User: The target is a bacterial oxalate-binding protein: MKEGTGMVVRSSEITPERISNMRGGKGEVEMAHLLSKEAMHNKARLFARMKLPPGSSVGLHKHEGEFEIYYILLGEGVFHDNGKDVPIKAGDVCFTDSGESHSIENTGNTDLEFLAVIILL

The starting binder is a nanobody: QVQLQESGGGLVQPGGSLRLSCAASGSISSIYDPGWYRQAPGKQREPVAISFADGTAYYAEPVKGRFTISRDNAQNKVYLQMNSLKPEDTAVYYCWLYLEDSERQSWGQGTQVTVSS

Structure prediction before any mutation:
């Protein structure tokens, strides 16, 4: 193995898992882990592609000692940000800092897909 | 695995009170954030109250000032005190928790609350 050489994780090797009522949310969502916490040197605990069918959501939760970023790839929905509902669409970035709570819901009629990253402080 | 068992549901008149209890047992190896959720007929499950690890709580707008979530960590119990109940509070109420270090969630079986005159 060459030092400093990265690797490609092939899409065919990534298996999504289905999660019902994730974080107390609606419906069934898909989470595909893109890299392990170990591969990210324990600096991040999540790097995943999320897929939320219409009407599904990731329920309200709070982050402590970490922050989370969503980068919206496809679709539209609503991001609940500290008590406010904010419409979001492809290309948008959602940021939730330590001590803050959030949720995200697909209010559209197509799949909502985004990357989710949780960085440890 | 963590097992959750709800109790305290039932039939109550409008304006009445109920106290829901949730007992958590099993392999509780980390901090958890218990919550109460409800599902009315023909509707999707929604959050009612969540007790966060930092000591703060979330309450859904329709229940603010009427419902109070509390916990007894020594006994692994979570409570929902429901006061001034209204017919729109009629639902199956579910206890929920999330184990942060294992990223696993658990749901109870639900307890029916019916508010009817």

Which site is involved?

Advisor: It spans target strands and loops, including E17, the stretch from I19 to G24, R45, and L60 to K62, and mixes charged and nonpolar side chains. All structures and binding effects here are computed predictions, not measurements. Numbering runs sequentially along each chain, without an antibody scheme. Each variant is made from and compared with the current lead, the best design so far.

User: What does E100→R in the binder's CDR3 do?

Advisor: It is predicted to be neutral, so the starting design remains the current lead. The edit reverses a charge, but neither design has a reliable placement on the target, so contacts cannot explain the indifference.

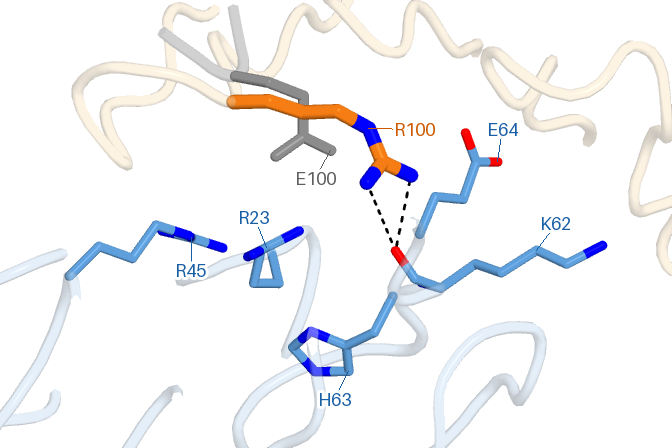
Binder edit E100→R, with the old side chain gray, the new one orange, and target residues including R23, R45 and K62 blue. The close-ups each come from a single predicted structure, whose polar contacts are dashed; only those that persist from model to model count as bonds in the text.

User: And Y98→Q with Q105→E, both in CDR3?

Advisor: The pair is predicted to be deleterious and is dropped. It removes an aromatic ring and adds a negative charge. The binding geometry stays uncertain, and this variant cannot separate the two effects.

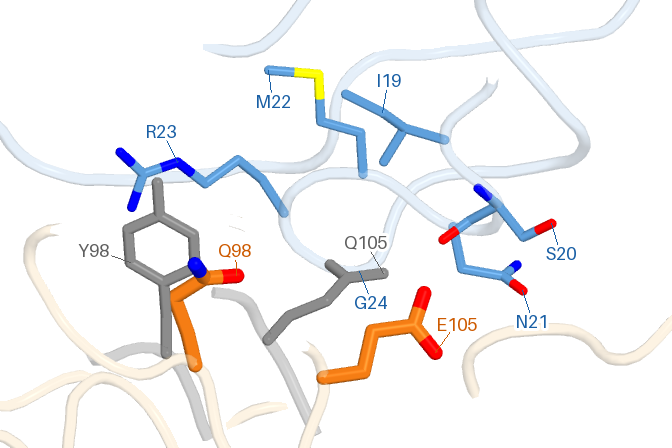
Binder edits Y98→Q and Q105→E, with target residues I19 through G24.

User: What about T56→D in CDR2?

Advisor: This is predicted to be neutral, and T56 stays. A small hydroxyl-bearing side chain becomes an acid, with no trustworthy contacts to compare for either.

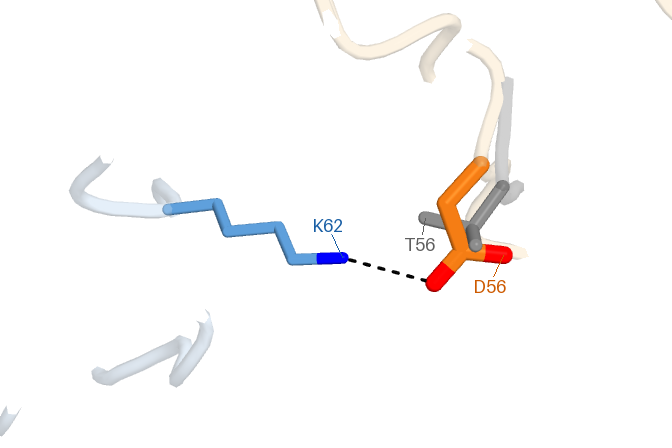
Binder edit T56→D, with target K62.

User: How do D54→K in CDR2 and W96→E in CDR3 fare together?

Advisor: They are predicted to be deleterious, so neither is kept. One reverses a charge and the other replaces a large aromatic with an acid. The nanobody's placement is unresolved, and either could be responsible.

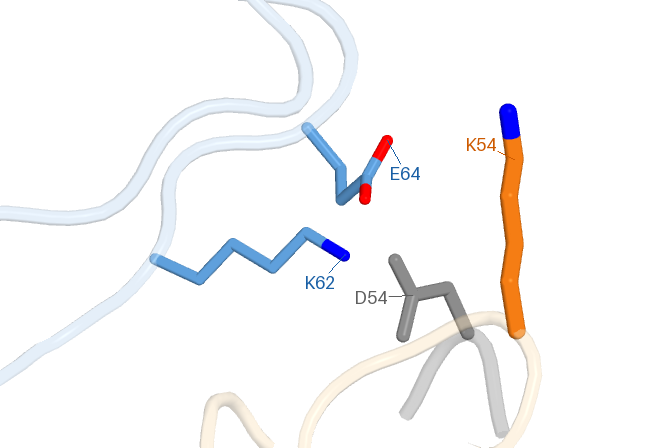
Binder edit D54→K, with target K62 and E64.

User: What happens with Y58→D in CDR2 and Y98→H in CDR3?

Advisor: Replacing both tyrosines is predicted to be deleterious, and the current lead stands. Losing their broad packing surfaces may be the cost, though there is no dependable model of the complex to confirm that.

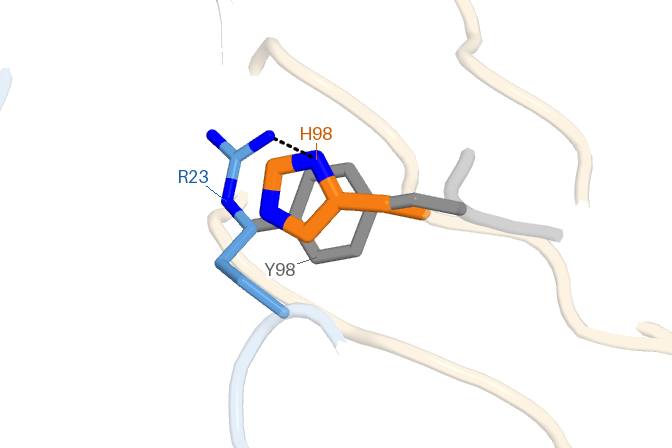
Binder edit Y98→H, with target R23.

User: And D54→W alone?

Advisor: That edit is predicted to be deleterious and is discarded. A small acid becomes a bulky aromatic, but with the orientation unsettled, lost charge cannot be told apart from added bulk.

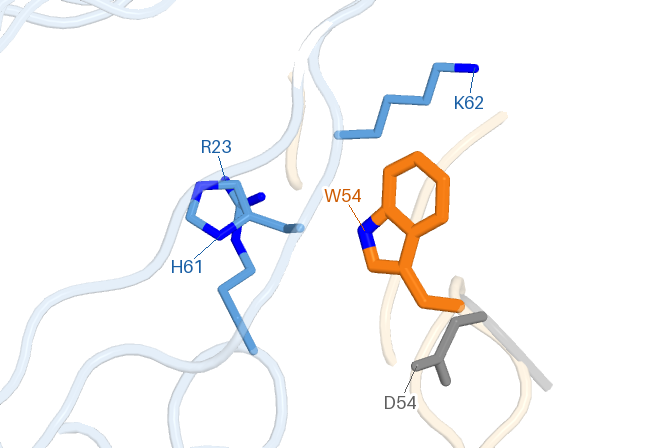
Binder edit D54→W, with target R23, H61 and K62, and the old binder laid onto the new pose.

User: What about D54→N with Y98→I?

Advisor: The combination is predicted to be deleterious, leaving the starting design ahead. Asparagine keeps aspartate's shape without its charge, while isoleucine replaces a flat ring with a branched chain. No reliable contacts show which matters.

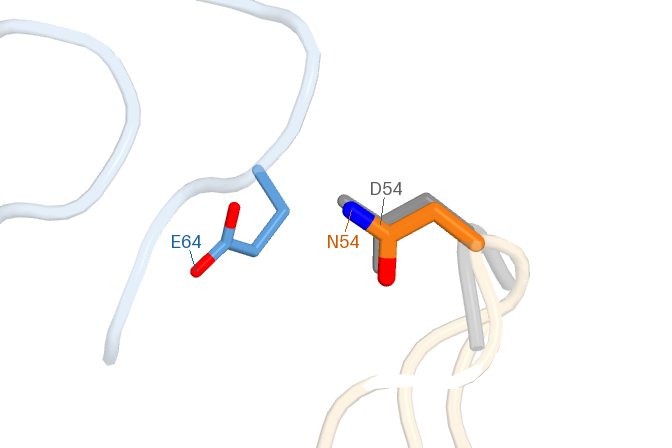
Binder edit D54→N, with target E64, and the old binder superimposed on the new pose.

User: What does Q105→E do by itself?

Advisor: Alone, it is predicted to be deleterious, so Q105 stays. The side chains are similar in size, which suggests that the cost lies in the added charge or the lost hydrogen-bond donor, although the geometry remains uncertain. This edit could account for the earlier result with Y98→Q, without showing that Y98→Q is harmless.

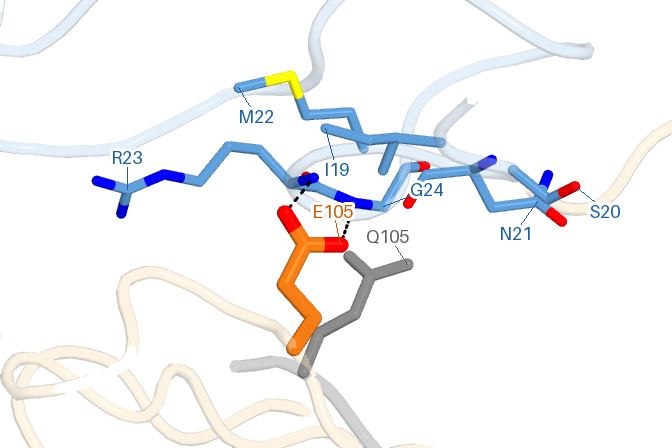
Binder edit Q105→E, with target residues I19 through G24.

User: How about W96→L in CDR3?

Advisor: It is predicted to be strongly beneficial, and this variant becomes the current lead. The nanobody now has a well-defined placement, with its L96 resting against target R23. Leucine can pack along the nonpolar part of an arginine side chain, and plausibly fits where tryptophan is too bulky. Glutamate, tried earlier alongside another edit, is also smaller but lacks that hydrophobic character.

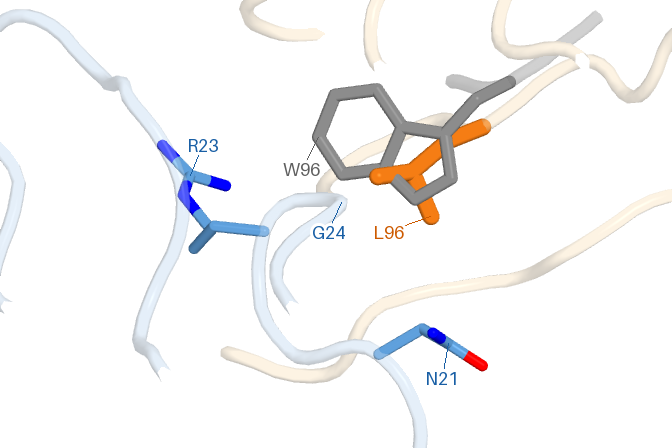
Binder edit W96→L, with target N21, R23 and G24.

User: What does D54→S do in that background?

Advisor: The prediction is that it is deleterious, so D54 is retained. Binder D54 lies against target K62 and forms a salt bridge with it, though it also sits near the like-charged target E64. Serine has only a hydrogen bond to K62. In this background, relieving the repulsion apparently does not repay the lost bridge and packing.

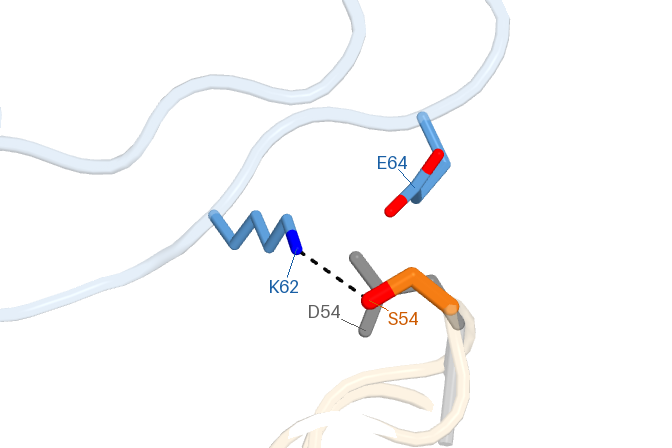
Binder edit D54→S, with target K62 and E64.

User: And F52→G in CDR2 with L96→A?

Advisor: Together they are predicted to be strongly deleterious and are rejected. In the current lead, F52 covers target L60, H61 and K62, while L96 meets target R23. The variant no longer settles into a credible position. Stripping nonpolar surface from two separate patches is the likely cause, but each edit's share is unknown.

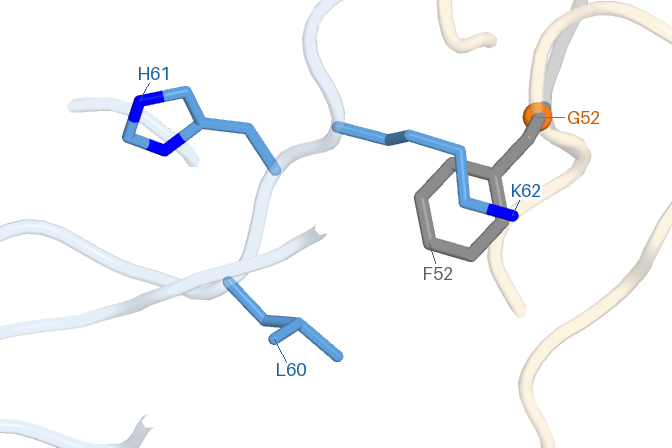
Binder edit F52→G, with target L60, H61 and K62, and the variant laid onto the earlier design's pose.

User: What about F52→D with D54→L?

Advisor: This pair is predicted to be strongly deleterious, and the current lead holds. It removes both the ring lying across target L60 to K62 and the acid paired with K62, and the placement becomes unreliable. CDR2 still carries an acid and a hydrophobic residue at these positions, so their arrangement and shape seem to matter.

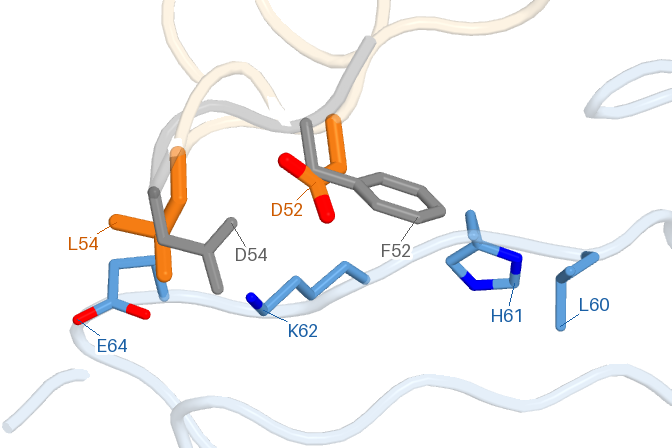
Binder edits F52→D and D54→L, with target L60, H61, K62 and E64.

User: How does I31→S in CDR1 with R104→K in CDR3 turn out?

Advisor: It is predicted to be strongly beneficial, and both edits enter the current lead. Binder position 31 makes no persistent target contact before or after. K104 forms a salt bridge with target E17, whereas R104 has no steady partner. Elsewhere, binder Y98 gains packing against target M22, and binder E100 gains a salt bridge to target R23 and a backbone hydrogen bond to target R45. This suggests that CDR3 sits better as a whole, though neither edit can be credited alone.

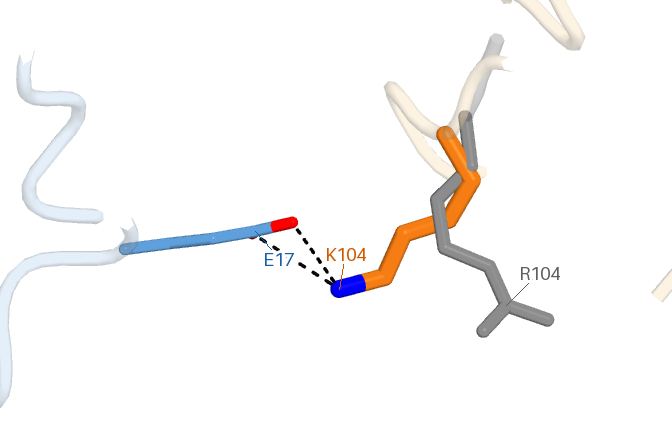
Binder edit R104→K, with target E17.

User: What follows from D33→S in CDR1 with D54→G?

Advisor: These edits are predicted to be beneficial, and both are carried forward. Binder D33 gives up its salt bridge to target R23, and serine finds no lasting contact. Position 54 loses its bridge to target K62, but also stops pressing an acid against target E64, which glycine only grazes. Meanwhile, binder E103 gains a bridge to R23 and loses its packing against target H33 and L46, and binder E100 loses packing against target R45.

Perhaps E103 takes over from D33 while repulsion near E64 eases. Since D54→S also removes that repulsion yet fares worse, glycine's flexibility, the accompanying edit or the newer background may make the difference.

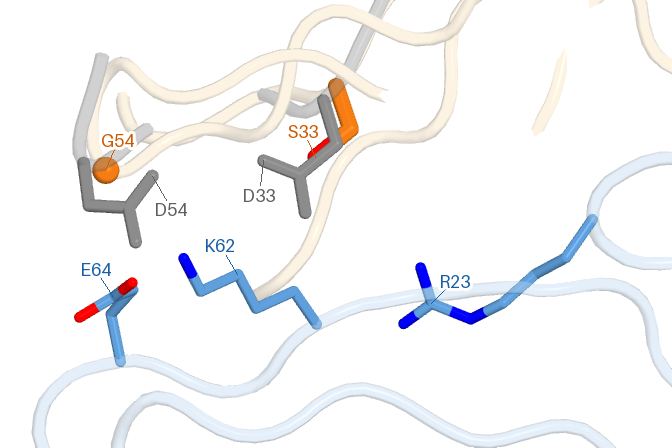
Binder edits D33→S and D54→G, with target R23, K62 and E64.

User: And T56→S in CDR2?

Advisor: The change is predicted to be neutral, so threonine remains. Both side chains hydrogen-bond to target K62, suggesting that threonine's methyl group adds little. A new hydrogen bond from binder framework Y37 to the backbone of target R23 brings no clear advantage.

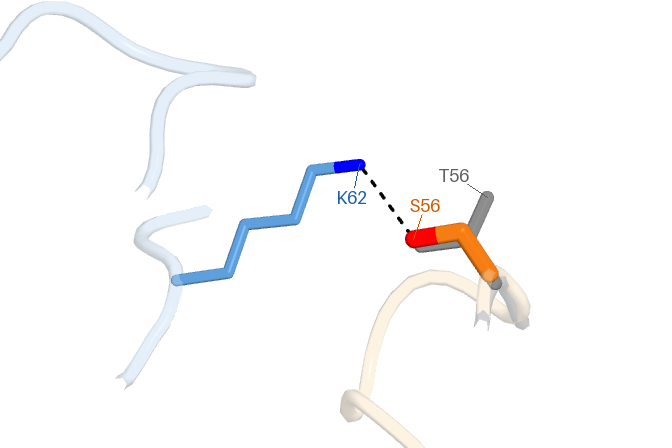
Binder edit T56→S, with target K62.

User: What does the reversal K104→R do?

Advisor: Restoring arginine is predicted to be neutral, and the current lead keeps lysine. Either residue now bridges to target E17, so a positive charge appears sufficient here. That cautions against attributing the earlier gain to lysine alone, since I31→S may have contributed.

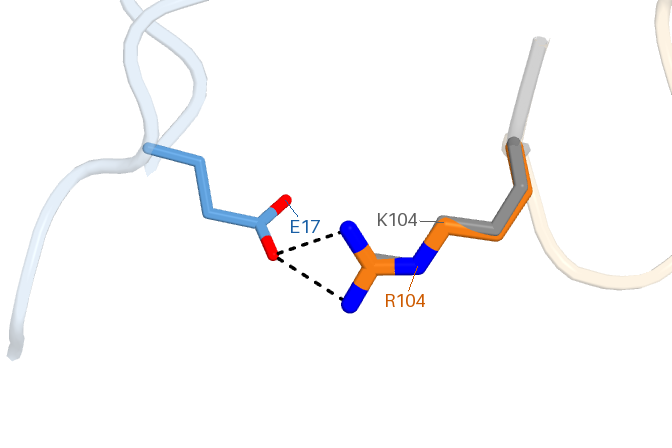
Binder edit K104→R, with target E17.

User: What about P34→V in CDR1?

Advisor: It is predicted to be beneficial and joins the current lead. Neither residue touches the target consistently, so contacts do not explain the gain. Valine restores a backbone NH and suits strand geometry, which might help support the neighbouring binding loops.

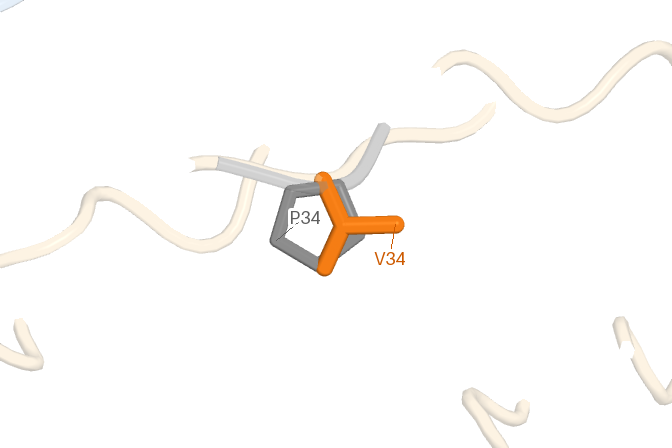
Binder edit P34→V, with no target residue close enough to be drawn.

User: Which design is best overall?

Advisor: The one carrying I31→S, D33→S, P34→V, D54→G, W96→L and R104→K. It is predicted to be far better than the start and has a confidently modelled interface, although whether it really binds is unknown.

Its sequence is: QVQLQESGGGLVQPGGSLRLSCAASGSISSSYSVGWYRQAPGKQREPVAISFAGGTAYYAEPVKGRFTISRDNAQNKVYLQMNSLKPEDTAVYYCLLYLEDSEKQSWGQGTQVTVSS

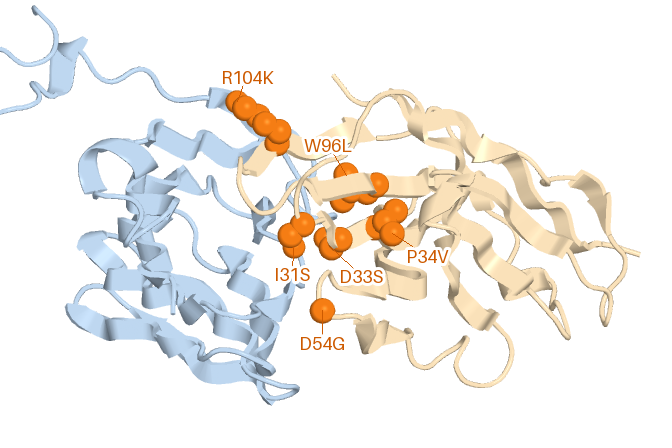
The whole final complex, with the target pale blue, the binder pale orange, and side chains that differ from the start as orange spheres.

User: What does this target want from a binder?

Advisor: The predictions favor two packing patches. In one, binder L96 and Y98 meet target R23, Y98 also reaches M22, and framework Y37 and W107 lie against target G24. In the other, binder F52 spans target L60 to K62, with I50 and Y58 also against L60. That points to a medium-sized hydrophobic side chain at 96 and aromatics at 52, 58 and 98, though those aromatics are only changed in paired edits.

Around these patches, the predictions favor complementary polar groups. Binder acids at 100 and 103 pair with target R23 and R45, and lysine or arginine at 104 pairs with target E17. Binder Q105 hydrogen-bonds to the backbone of target S20 and R23, and a small hydroxyl side chain at 56 reaches target K62. Valine is preferred over proline at binder 34, while serines at 31 and 33 and glycine at 54 are supported only in combination.

The predictions disfavor tryptophan at 96, glutamate at 105, and variants that strip away the aromatic packing residues. Position 54 needs care because it faces both target K62 and E64: serine and tryptophan each fare worse than aspartate there, yet the best design does without that salt bridge.